# A minibinder at the helix and sheet edge of an Asp23/Gls24 protein

The starting design is a 63-residue minibinder that lays its first strand along a strand of the target and rests its first helix against a target helix. The target is an Asp23/Gls24 family envelope stress response protein from an unclassified Arthrobacter.

Target: MSKDQLALRVEEIITGVEGVAGLYPARSAILAGIARTLGADETLVDVDVSGSRLAVRARIAALTDTAAPRLVREVAAAIRAGLAREPDTSSLQVTVEITVCGFADTQFS

Starting design: MDLKEAIKLMERIYKELMEELPKFDEDDIVIFEIEFRSKNGKLQQFYIIFHNGKIKVYIELIN

Backbone model:
Amino acid sequence: MSKDQLALRVEEIITGVEGVAGLYPARSAILAGIARTLGADETLVDVDVSGSRLAVRARIAALTDTAAPRLVREVAAAIRAGLAREPDTSSLQVTVEITVCGFADTQFS
Amino acid sequence: MDLKEAIKLMERIYKELMEELPKFDEDDIVIFEIEFRSKNGKLQQFYIIFHNGKIKVYIELIN
């Protein structure tokens, strides 16, 4: 599984967690003047494999009526569980860095 | 959001984070960025950071 395929798999896992309102690019701080096709060709999640370690970085939006720290714990658990089921990553030590950088209202709550 | 709303959200998140703290892996890094606009229109944000099993809170001016 390529790094890009792995990042897309993690995106699917994160967006499948109830309470996640969206994803932001993990490296969006350098977009001005560098990235030319952000949403089309660039994955939102950053995945780095080094030795026996797999580091996942993601920036998410949480619904405002969600307990955001609990959401993050559930996201981290989902990432670990999903990657444990994949042959290429099941033996790697997963570390997770989650930033909640957006708080979205669904509507009237 | 304004400062009053941001403080309220920050306090809620901090309390909730303290409740979840024992369930996190110590190697995990969790960051909450709470952006607000001050009374004079300046953009600022609270950071709540979980790193190495510890929580830190600070404010930064964005611009």

Binder I29, I31 and E33 make backbone hydrogen bonds with target V96, I98 and V100, while binder F32 nestles against target A68, P69, V72 and V100. Binder E20 forms a salt bridge with target R73, E33 with R59, and both D25 and D28 with R80. Throughout, mutations and residues numbered up to 34 belong to the binder, and other residues to the target.

All structures and outcomes here come from computation, not from experiment. Each variant is built on the current lead, initially the starting design, and compared with it.

## The loop and the paired strand

The first variant combines D25I, D27Q, V30A and I31K, and the modelled interaction gets much weaker. No reliable binding mode emerges. Losing the D25 salt bridge and shrinking V30 beside V72 are both plausible costs.

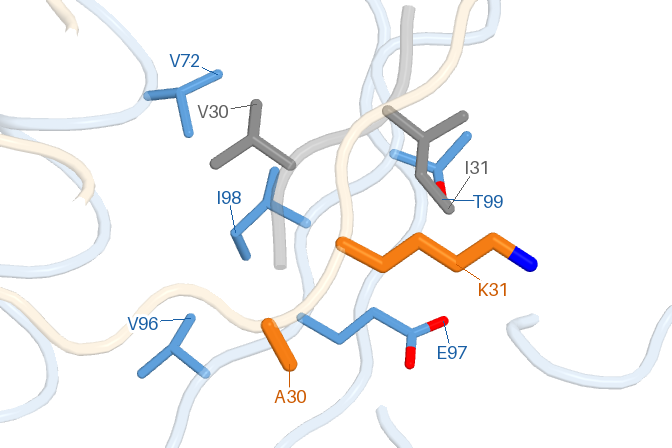
I31K and V30A laid onto the earlier pose near target V72 and V96 to T99, with old side chains gray, new ones orange and target residues blue. Dashes in these pictures mark polar contacts in a single prediction; the text follows the consensus of the predictions, so the two can differ.

E20Y, F24W, D25Q and D27L together also weaken the modelled interaction greatly. W24 reaches P69 and L27 meets Q93, but Y20 loses the salt bridge to R73 and Q25 offers R80 a hydrogen bond without a charge. The added packing apparently cannot replace the ion pairs.

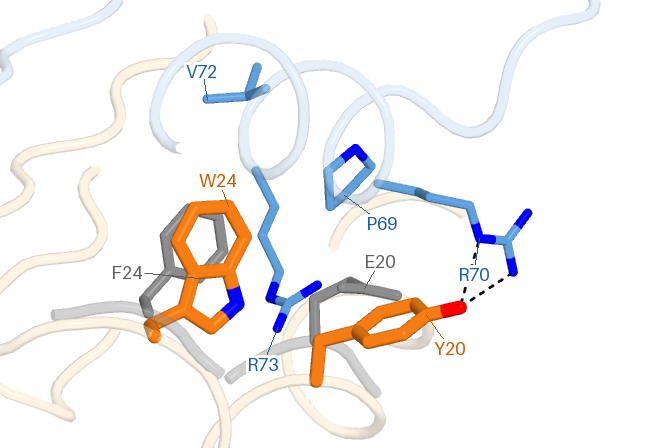
F24W and E20Y beside target P69, R70, V72 and R73.

With D28E and I29L, the modelled interaction is weaker. L29 preserves the strand pairing, and E28 still pairs with R80, but the longer acid gives up the hydrogen bond to the V96 backbone. F24 also loses touch with V72, suggesting a less snug loop.

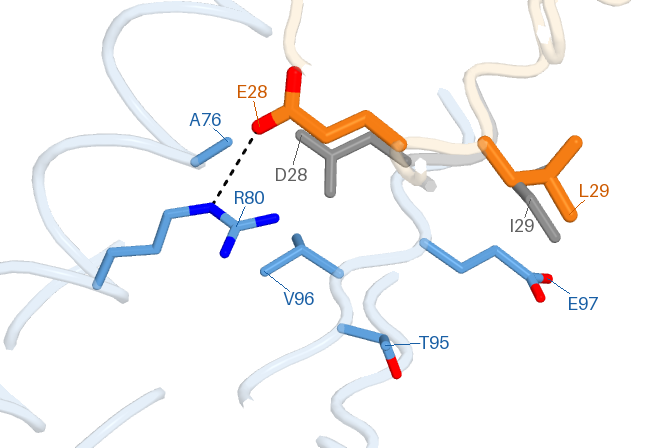
I29L and D28E near target A76, R80 and T95 to E97.

R12L with E33N likewise yields a weaker modelled interaction. L12 cannot make arginine's hydrogen bond to the T64 backbone. N33 keeps its backbone bond to V100 but, being shorter and neutral, loses the R59 salt bridge and the contact with T99.

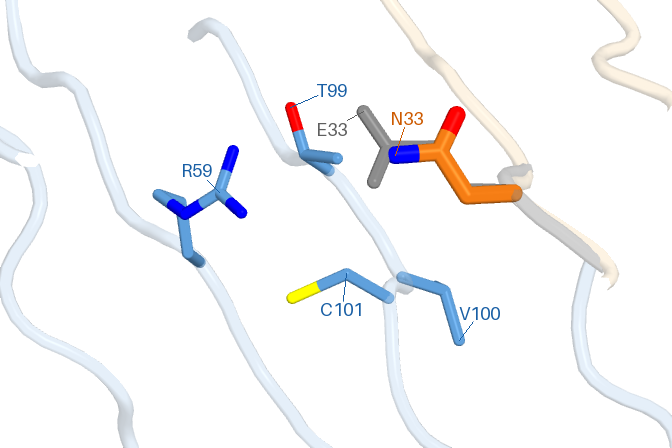
E33N beside target R59 and T99 to C101.

The combination of R12K, Y14L, K23Y and I31T makes the modelled interaction stronger and becomes the current lead. Y23 lies against R73, where lysine had placed one positive charge beside another. T31, a branched residue well suited to strands, keeps the backbone pairing and the T99 contact. K12 only grazes the target, and position 14 has no lasting contact before or after. Relief of repulsion is a reasonable explanation, though no mutation is tested alone.

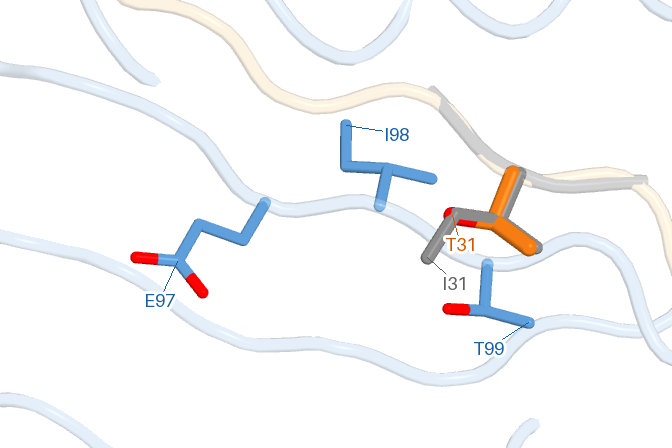
I31T beside target E97, I98 and T99.

## Between the target's helix and strand

E16P and F32V leave the modelled interaction far weaker. Valine falls short of A68, P69 and V72, which the phenylalanine ring reached, and merely brushes V100 and F103. P16 loses contact with A67, and proline may also distort the binder's helix.

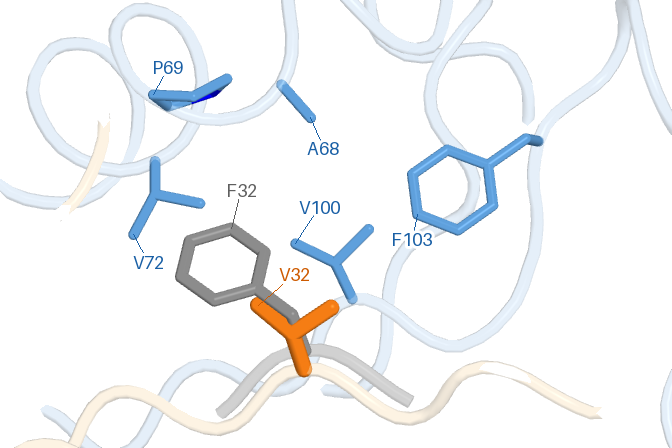
F32V among target A68, P69, V72, V100 and F103.

Under D28W and I59L, the modelled interaction grows stronger, and this variant takes over as the current lead. W28 trades a salt bridge and a hydrogen bond for broad contact with A76, R80 and V96, a surface that suits a large, flat ring. D25 still pairs with R80, and F24 now reaches P69. Binder position 59, on the third strand, makes no persistent target contact, so tryptophan is the likelier cause.

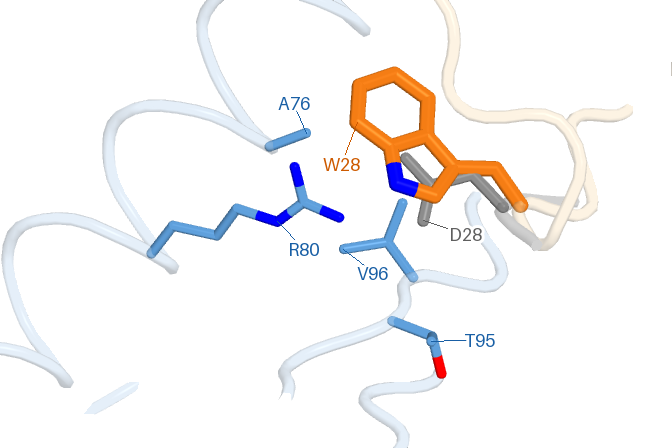
D28W beside target A76, R80, T95 and V96.

## The charged rim

Introducing E16Y, D25K, D27L and E33T weakens the modelled interaction sharply. The variant has no dependable placement on the target. It removes the acids that pair with R80, R53 and R59 in the current lead (D25, D27 and E33, respectively), and K25 could repel R80.

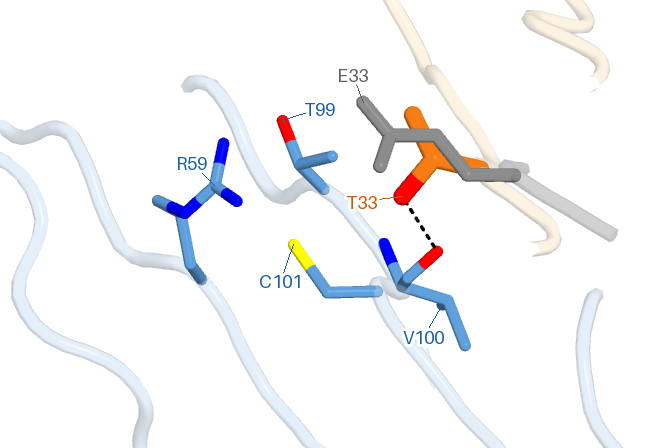
E33T near target R59 and T99 to C101.

A variant carrying L9F, L17F, E20K and E33D has a much weaker modelled interaction, and its position is uncertain. K20 reverses the charge facing R73, D33 shortens the reach toward R59, and the new rings may crowd F103 and P69.

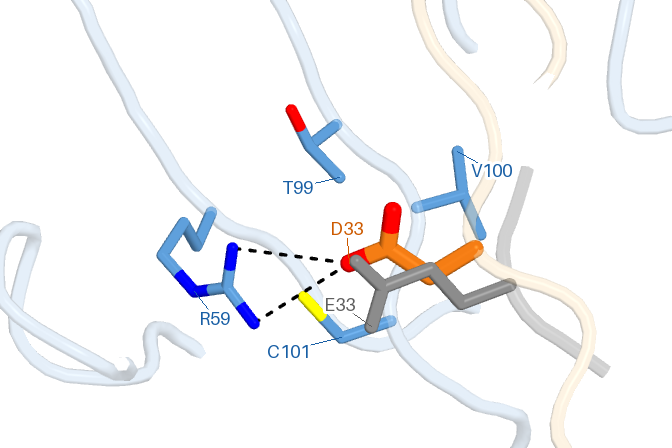
E33D near target R59 and T99 to C101.

For E16I with Y23D, the modelled interaction is again far weaker. Without a trustworthy pose, the cause is unclear. An acid near R73 might seem suitable, but it replaces a ring that lay against that arginine, and isoleucine is less at home in a helix than the glutamate that touched A67 and P69.

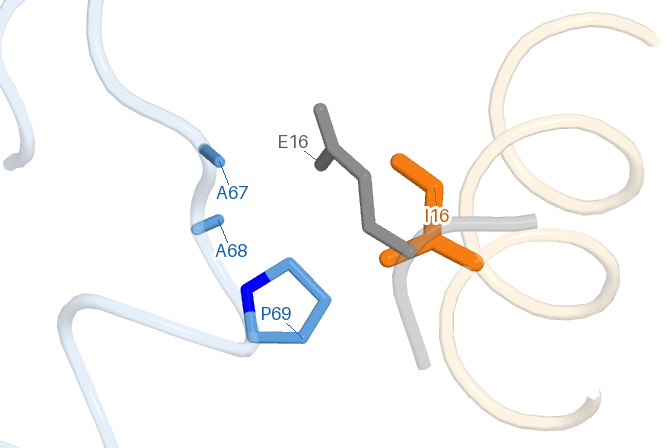
E16I near target A67, A68 and P69.

Pairing E20R with I29Y greatly weakens the modelled interaction, leaving no convincing complex. R20 would bring a like charge to R73, while Y29 adds bulk where isoleucine met E97.

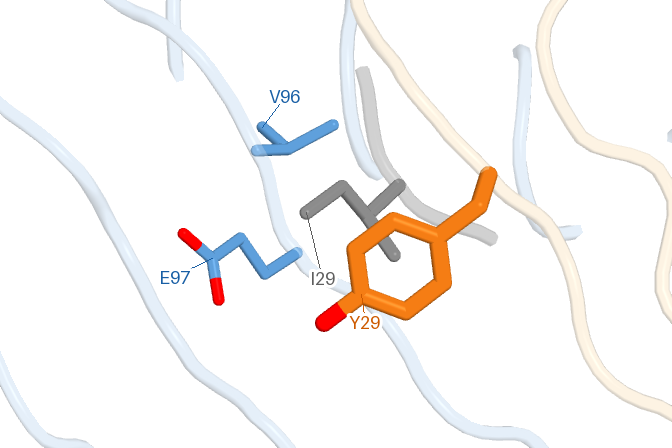
I29Y laid onto the earlier pose near target V96 and E97.

When E16M, E20R, F32Y and E33L arrive together, the modelled interaction becomes far weaker. The binder finds no well-defined seat. The acids serving R73 and R59 are gone, and Y32 would carry a hydroxyl into a nonpolar patch.

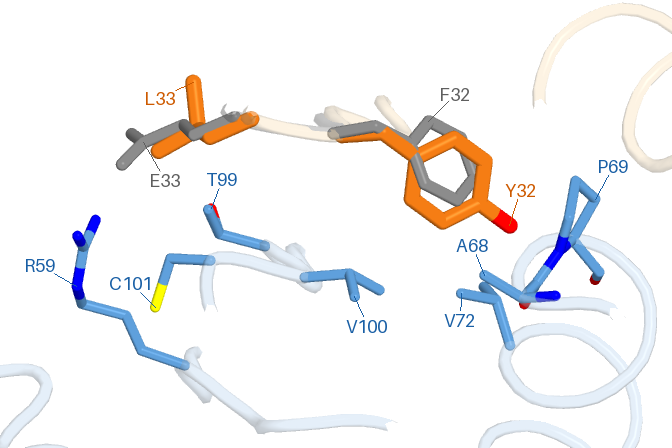
F32Y and E33L laid onto the earlier pose near target R59, A68, P69, V72 and T99 to C101.

## The binder's helix, loop and strand together

I13W, E16Y, D27T and W28N produce a much weaker modelled interaction. The binder shifts, with W13 meeting A68 and V100 instead of P69 and F103, and Y16 touching P69 but not A67. T27 and N28 hydrogen-bond to R80, yet tryptophan's packing at 28 disappears, as do the salt bridges of D25 and D27. L9 leaves F103 and F32 leaves V72. Extra bulk on the helix may be levering the binder out of place.

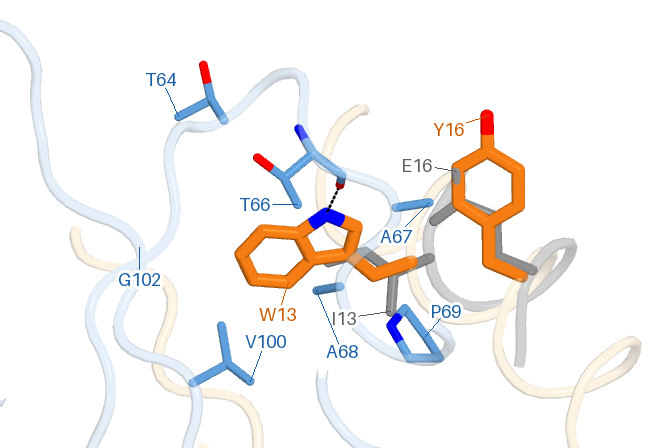
I13W and E16Y near target T64, T66 to P69, V100 and G102.

The modelled interaction also gets far weaker with D25L and V30R. L25 lets go of R80, and R30 skims V96 and E97 instead of resting against V72. I29 loses its backbone bond to V96, suggesting that the strand pairing frays when a long, charged residue replaces valine.

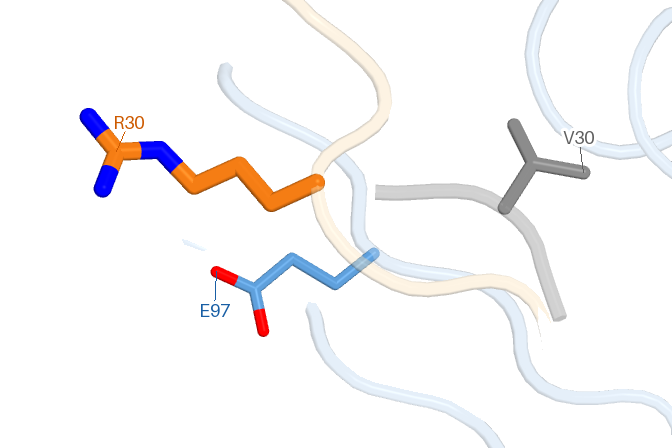
V30R near target E97, with the old binder laid onto the new pose.

E16Q with the reversion W28D gives a weaker modelled interaction. Q16 keeps glutamate's contacts. D28 regains its salt bridge and hydrogen bond but does not cover A76, and both I13 and F24 slip off P69. This supports the inference that a large ring serves better at 28, although the reversion is not isolated.

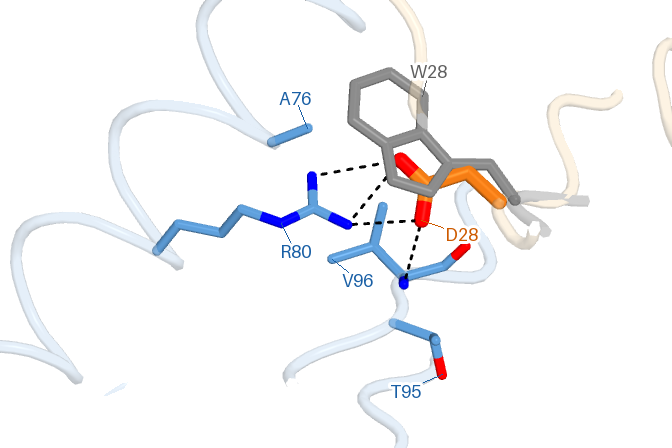
W28D beside target A76, R80, T95 and V96.

With L9I, I13L, L17E and F32L, the modelled interaction weakens greatly and no credible pose remains. Three mutations stay hydrophobic but change shape, including the loss of the ring at 32, while E17 would place a charge against nonpolar P69.

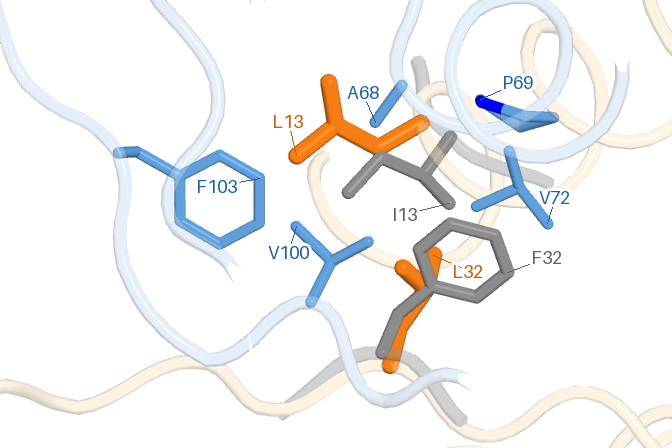
F32L and I13L laid onto the earlier pose near target A68, P69, V72, V100 and F103.

A much weaker modelled interaction follows from I13K, Y23H, D25N and E33D. The arrangement of the complex is unresolved. K13 would carry a charge toward P69 and F103, H23 offers R73 a smaller ring, and N25 and D33 probably compromise the salt bridges to R80 and R59.

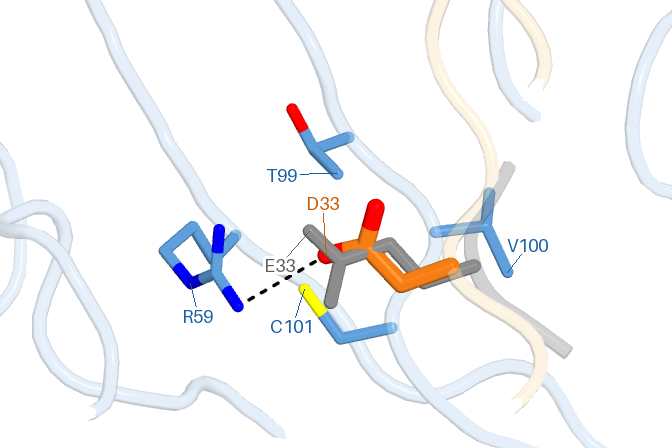
E33D beside target R59, T99, V100 and C101.

## The whole interface

The best design carries R12K, Y14L, K23Y, D28W, I31T and I59L. Its modelled interaction is far stronger than that of the starting design, and its interface is predicted with confidence.

Final design: MDLKEAIKLMEKILKELMEELPYFDEDWIVTFEIEFRSKNGKLQQFYIIFHNGKIKVYLELIN

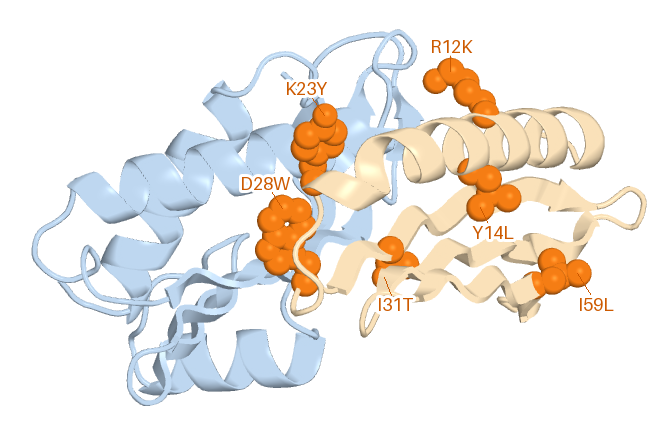
The final complex, with the target pale blue, the binder pale orange and side chains that differ from the start as orange spheres.

Because the mutations come in groups, preferences at single positions remain inferences. The predictions favor a binder whose residues 29, 31 and 33 pair through their backbones with target V96, I98 and V100. Beside this strand they favor a close nonpolar fit: F32 and V30 against V72, F24 and L17 against P69, and L9 and I13 against F103.

Around that core, the predictions favor acids at 20, 25, 27 and 33, facing target R73, R80, R53 and R59, and aromatic rings at 23 against R73 and at 28 across A76, R80 and V96. They disfavor positive charges facing those arginines, charges in the nonpolar core, a smaller side chain at 32, and bulk or proline that could disturb the binder's helix.